# Mutating a minibinder against arsenate reductase

The target is arsenate reductase from Actinomycetes: MTSWTPDACTLPTAEQPLRVAEFDALFADAVQRVERPGDGRLRLVLDGAAEERARELAERETRCCSFFTFAFTSAREGEDTVVMEVTVPDEHAAVVEAMADRAEAVRSTS

The starting binder is: SPSEEEEEEREKEIKEKLKAFEEFFAKFLISKSLPPKERLEVLEEALKAFEELLEALKKMDNPSYKQDIKFLEEEIEKAKKSIEEVRKELQ

Predicted complex (target, then binder):
């Protein structure tokens, strides 16, 4: 029952009950590495094949939780990866740490 | 009215199926680390939970669930393929 979404999210979870599960599935399917720059920032290195899926999910999450900022950085030459950077205001830094913990836990056992 | 009672029952069913879904989805995601026989049991329980939640959401006939339904259909397909693979391994 543990969720990384904070009480401050404005969308009712009853209308999008599987939103957290969609992120968990993305983490299980596509996350190669989790990087933690700090300061309310999280970097998820994803399989390049997952870019479109990740962008669609990020767009929907921004509508649900407006304090999230998602940025995507192109794969480095020779790598088929994309970096999804998640940023939140300082007052919500615990959210990205919980998200990072979740992504690491799910990717390491899939 | 019967319509209001039917809607309340459907909402109650969704809450119950969602709770079961959350439990079994977590197990489903990490099931590859299990021995094949145990993994099969987890996959079958997860598939049942996914299908029951999908049916409950479809009964609501509510456009806001469109993405959730699509997601569940994809996860159901993954679970079915995994079950086939594990059953072959156990033969």
């Amino acid at each position: 029952m543990t969720s990384w979404t904070p009480d401050a999210c404005t969308l009712p979870t009853a209308e999008q009950p599987l939103r957290v599960a969609e992120f968990d599935a993305l983490f299980a399917d596509a996350v190669q590495r989790v990087e933690r720059p700090g300061d309310g920032r999280l970097r998820l290195v994803l399989d390049g094949a997952a870019e479109e899926r990740a962008r669609e999910l990020a767009e929907r999450e921004t509508r649900c939780c407006s304090f999230f900022t998602f940025a995507f950085t192109s794969a480095r030459e020779g790598e088929d990866t994309v970096v999804m950077e998640v940023t939140v205001p300082d007052e919500h830094a615990a959210v990205v740490e919980a998200m990072a913990d979740r992504a690491e836990a799910v990717r390491s056992t899939s | 009215s019967p319509s209001e009672e039917e809607e309340e029952e459907r909402e109650k069913e969704i809450k119950e199926k969602l709770k079961a879904f959350e439990e079994f989805f977590a197990k489903f995601l990490i099931s590859k680390s299990l021995p094949p026989k145990e993994r099969l049991e987890v996959l079958e329980e997860a598939l049942k939970a996914f299908e029951e939640l999908l049916e409950a959401l479809k009964k609501m006939d509510n456009p806001s669930y469109k993405q959730d339904i699509k997601f569940l259909e994809e996860e159901i397909e993954k679970a079915k393929k995994s079950i086939e693979e594990v059953r072959k391994e156990l033969q």

All structures here are computer models, and every effect on binding is predicted by scoring them, not measured.

## F71Y+K78P

In binder helix 3, F71 rests against target L18, A21, E22 and A25, while K78 forms a salt bridge with target D29. What happens when they become tyrosine and proline?

Predicted affinity is far lower than at the start, and no reliable complex emerges. Proline removes the charge and may disrupt the helix; the added hydroxyl could also fit poorly.

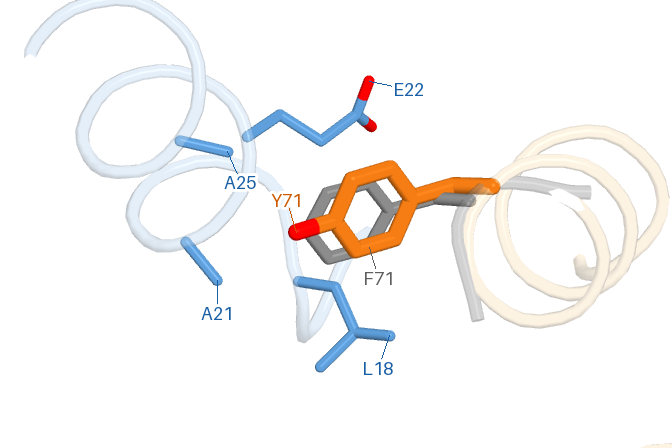
F71Y overlaid on the starting complex near target L18, A21, E22 and A25, with the old side chain gray, the new orange and target residues blue. Throughout, dashed lines are the polar contacts of just the one model drawn; the text goes by what most predictions agree on, which may be fewer bonds.

## E22M+S64N+D68Y+F71G

Binder E22 has no lasting contact, S64 grazes target E15, and D68 lies against target P17 and L18, hydrogen-bonding to the latter's backbone. What comes of changing these along with F71?

The mutant is far inferior by the score, and its placement is uncertain. Glycine, which removes the ring and favors helices poorly, is a plausible cause.

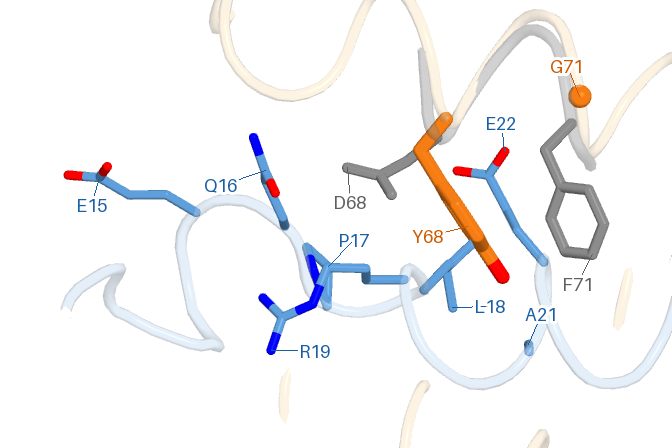
D68Y and F71G overlaid on the starting complex near target P17, L18, A21 and E22.

## E22S+L29Q+K32V+F71Y

On binder helix 1, L29 contacts target D24 and V106, and K32 brushes target S110. How does replacing both, plus binder E22 and F71, play out?

This is expected to be a much weaker binder, with no dependable docking. Two hydrophobic contact residues become more polar, and either change could be costly.

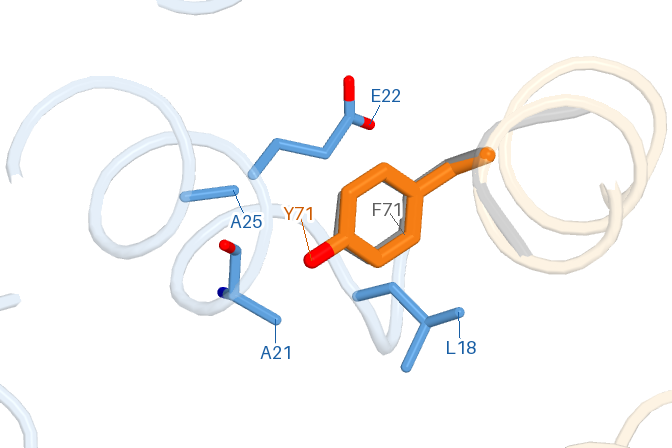
F71Y overlaid on the starting complex beside target L18, A21, E22 and A25.

## A26E+D68Y

Binder A26 makes no regular contact, and D68, besides touching target P17 and L18, sits near the like charge of target E22. What do glutamate and tyrosine do here?

Predicted affinity is higher, and this becomes the best design so far. Binder E26 reaches target M1, while Y68 hydrogen-bonds to target E15 and lies against E15, L18 and E22. Trading repulsion for a broad ring probably helps, though E26 may share the credit. The earlier mutant containing D68Y presumably suffered from its other changes.

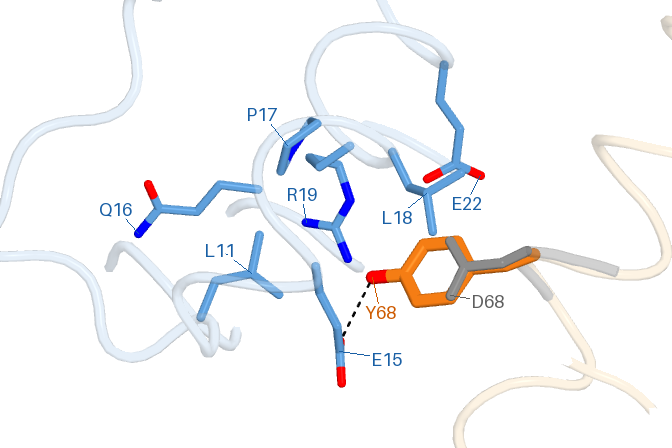
D68Y among target E15, P17, L18 and E22.

## L29E+K32F

Binder L29 still touches target D24 and V106, while K32 has no persistent partner. How do glutamate and phenylalanine compare?

By the score, the mutant is far inferior to the best design so far, and the model cannot place it with confidence. A carboxylate beside target D24 would likely be repelled.

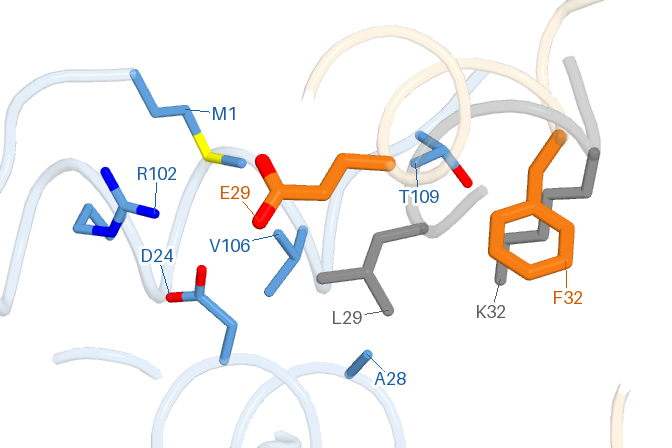
L29E and K32F overlaid on the preceding best complex near target D24, V106 and T109.

## L18I+E22D+E26D+F71D

Binder L18 contacts target A14, P17 and L18; binder E22 touches target P17, E26 touches M1, and F71 covers target A21, E22 and A25. What follows from an isoleucine and three aspartates?

Much weaker binding is expected, and no trustworthy arrangement appears. Aspartate favors helices poorly, and at 71 it would put negative charge near target E22.

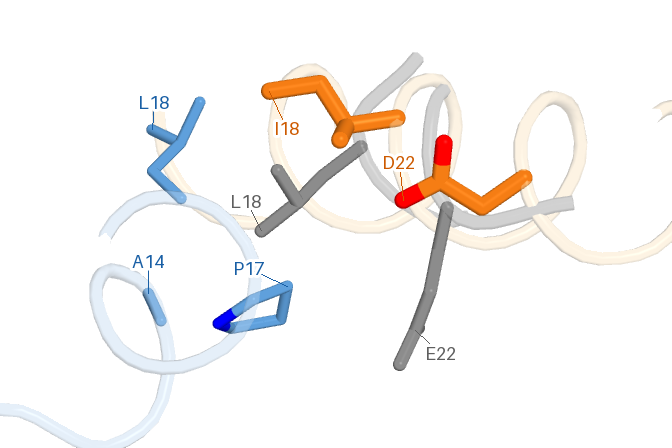
L18I and E22D overlaid on the preceding best complex near target A14, P17 and L18.

## S64R+Q67P

Binder S64 only skims target E15, and Q67 leans on target R60. Do arginine and proline make a difference?

Predicted affinity is essentially unchanged, so neither is kept. R64 touches target P12 and forms a salt bridge with E15, P67 still meets R60, and binder Y68 adds a hydrogen bond to target R19. These contacts do not explain the flat result.

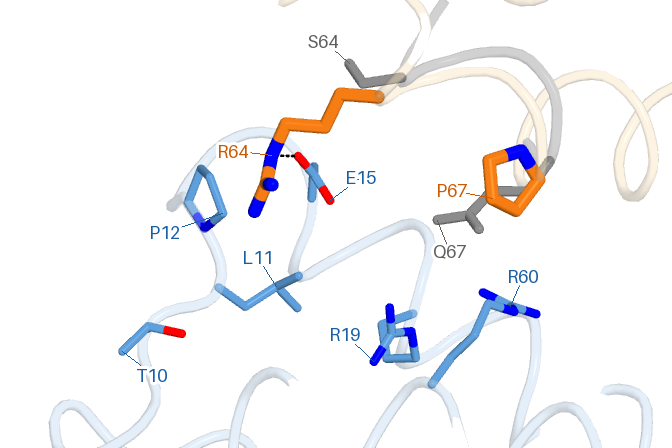
S64R and Q67P with target P12, E15, R19 and R60.

## I14L+S64R+Q67P+E74R

Neither binder I14 nor E74 holds a contact with the target. What if they change along with the same S64 and Q67?

The mutant is superior by the score, and all four mutations carry forward into the best design so far. R64 and P67 behave as before, L14 stays off the interface, and R74 lies against target R53 despite their like charges. Since S64R+Q67P alone was neutral, the gain apparently requires I14L, E74R or both, but the contacts leave its cause unclear.

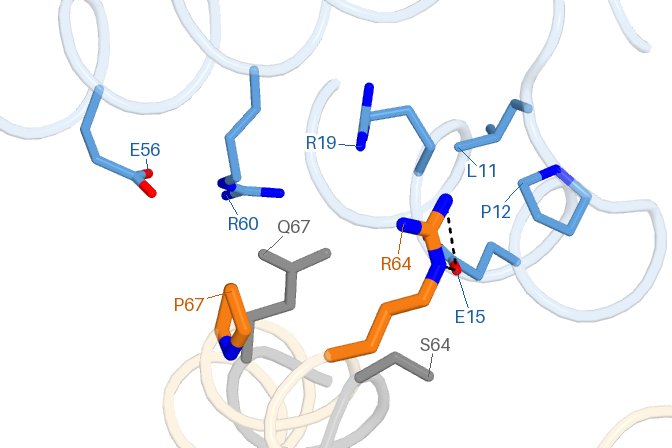
S64R and Q67P near target P12, E15, E56 and R60.

## F71T+K78R

Binder F71 spans target A21, E22 and A25, and K78 pairs with target D29. Where do threonine and arginine take the design?

Predicted affinity falls far below that of the best design so far. R78 preserves the salt bridge, but T71 reaches only target E22. Uncovering the alanines is the likelier cost.

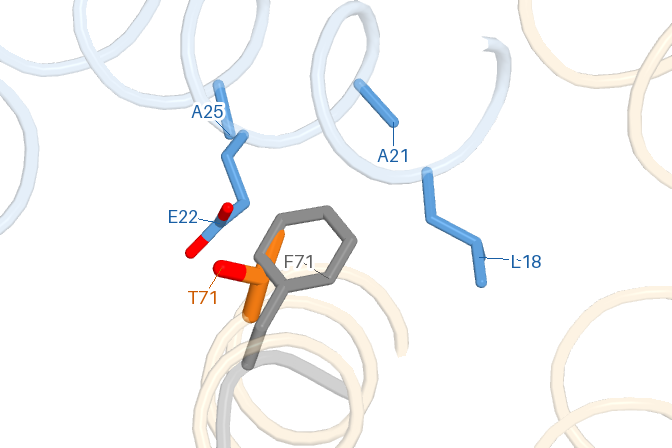
F71T facing target L18, A21, E22 and A25.

## L29A+R74F

Binder L29 now rests on target D24, and R74 on target R53. What is the effect of alanine and phenylalanine?

The result is expected to be a far weaker binder. A29 merely grazes target R102 and T109, and F74 finds no stable partner. Both lose their previous packing, so either could contribute.

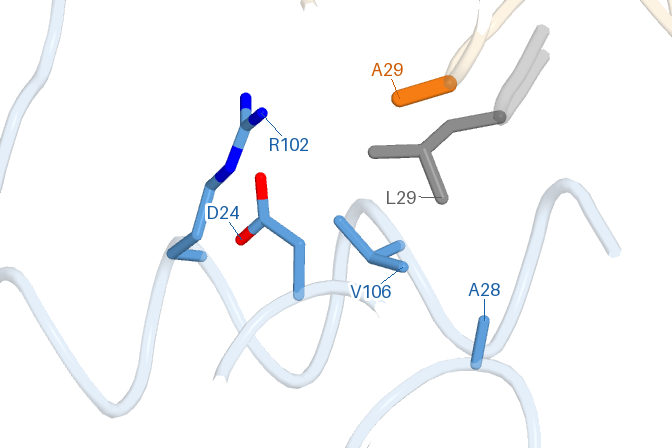
L29A near target D24, A28, R102 and V106.

## L18I+E26D+P67I+F71L

Binder L18 touches target A14 and L18, E26 now forms a salt bridge with target R102, P67 meets R60, and F71 covers the alanine patch. How does this set of replacements fare?

It is inferior by the score, though less drastically than the previous mutant. D26 keeps the salt bridge and I67 the R60 contact, but I18 trades target A14 for P17, and L71 misses A25. Binder Y68 also loses its bond to target R19. Leucine may be only a partial substitute for the ring.

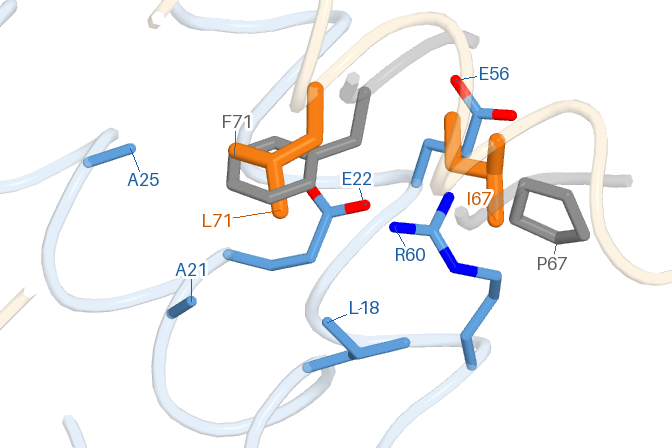
F71L and P67I with target A21, E22, A25 and R60.

## F25H+R74V

Binder F25 lies over target A21 and D24, with R74 against target R53. What changes with histidine and valine?

The score is about level, and the best design so far stands. H25 retains target A21, while V74 has no lasting contact. The R53 contact thus seems dispensable, which points toward L29A as the main cost in L29A+R74F.

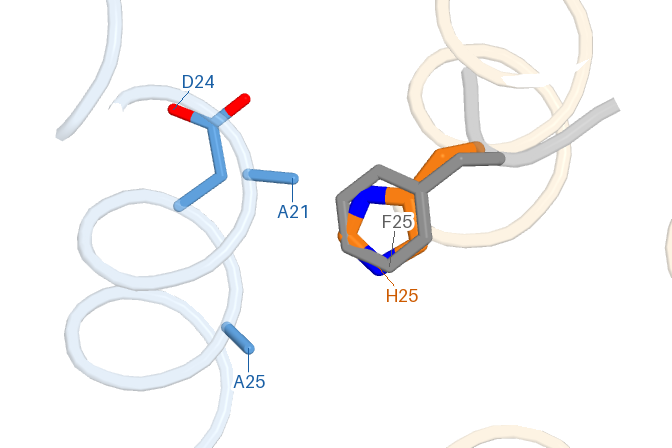
F25H beside target A21, D24 and A25.

## L18Y+R74W

Binder L18 sits against target A14 and L18, and R74 against R53. What happens with large aromatics at both sites?

Predicted affinity is much lower. Y18 adds target P17, W74 only brushes target D29 and R53, and binder R64 stops packing against target P12 and E15. Extra bulk may shift the helices, although the contacts give no clear explanation.

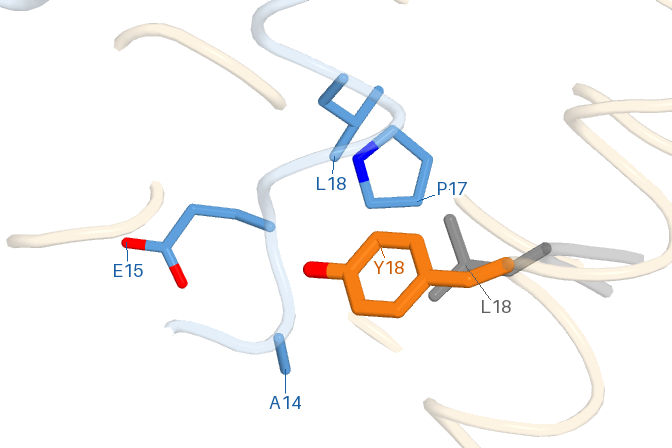
L18Y with target A14, E15, P17 and L18.

## F71E+K78Y

Binder F71 covers target A21, E22 and A25, and K78 complements target D29. How do glutamate and tyrosine perform in their place?

A far weaker binder is expected. E71 gains a salt bridge with target R53 but abandons the alanines and sits by the like-charged target E22. Y78 loses D29. The new ion pair apparently cannot repay these losses.

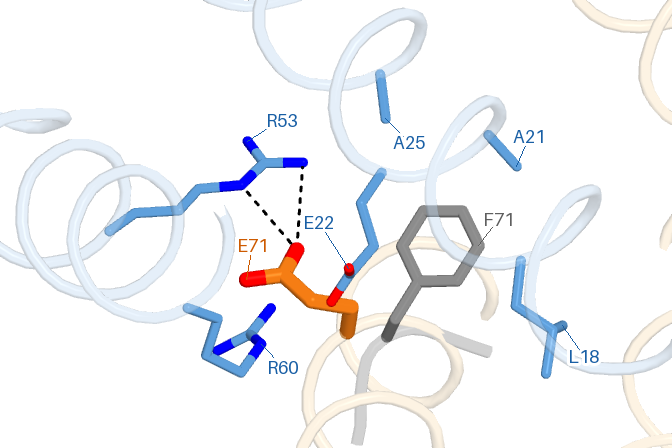
F71E among target A21, E22, A25 and R53.

## L29F+Y65R

Binder L29 contacts target D24, and Y65 lightly touches target E15. What do phenylalanine and arginine bring?

By the score, this mutant is far inferior. F29 extends to target A28 and V106, and R65 forms a salt bridge with target E15, but binder R64 loses its hold on P12 and E15. The arginines may compete for one partner, or the ring may be too bulky.

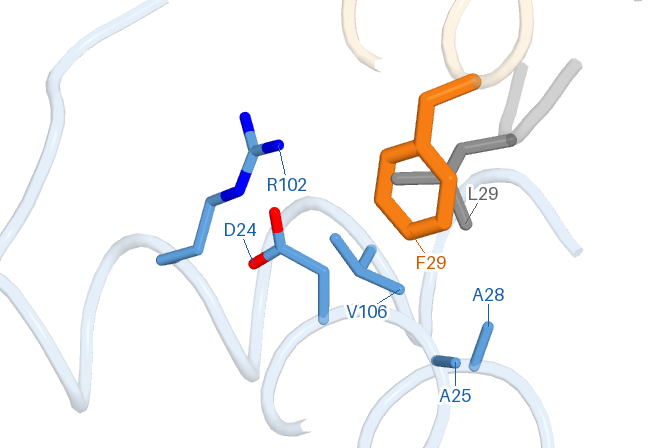
L29F near target D24, A28 and V106.

## P67I+F71A

Binder P67 rests on target R60, and F71 on target A21, E22 and A25. What results from isoleucine and alanine?

Predicted affinity drops a long way. I67 keeps R60, whereas A71 touches only target E22. P67I also appeared in the milder loss alongside F71L, which suggests that hydrophobic size at 71 matters.

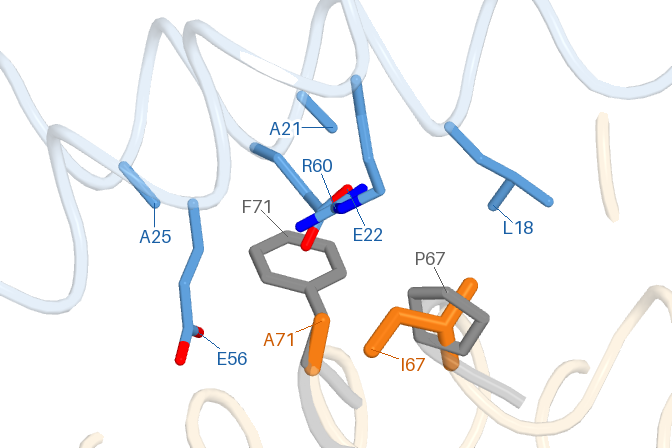
P67I and F71A with target A21, E22, A25 and R60.

## What the target favors

The best design overall carries I14L+A26E+S64R+Q67P+D68Y+E74R: SPSEEEEEEREKELKEKLKAFEEFFEKFLISKSLPPKERLEVLEEALKAFEELLEALKKMDNPRYKPYIKFLEREIEKAKKSIEEVRKELQ

Its modelled interface is confident, and its predicted affinity is far higher than at the start.

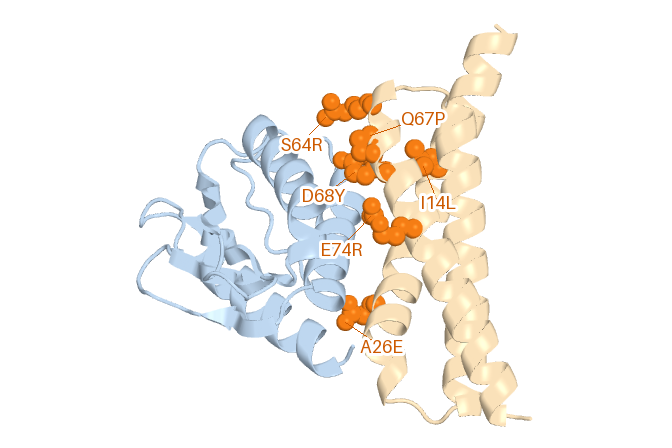
The final complex, with the target pale blue, the binder pale orange and the mutated side chains as orange spheres.

The predictions favor hydrophobic cover of the target helix that bears L18, A21 and A25, supplied by binder L18, F21 and F71, with L29 beside target D24. Every mutant replacing binder L18, L29 or F71 scores lower, although none changes these positions alone. Tyrosine at binder 68 appears to suit its mixed surroundings, packing on target L18 while hydrogen-bonding to target E15 and R19.

Around this core, binder E26, R64 and K78 pair with target R102, E15 and D29, though an added salt bridge does not guarantee a gain. Binder positions 25 and 74 tolerate histidine and valine together. The predictions argue against small or polar residues at binder 71, against shrinking, enlarging or charging 29, and against acids facing target E22 or D24 from positions 68, 71 or 29.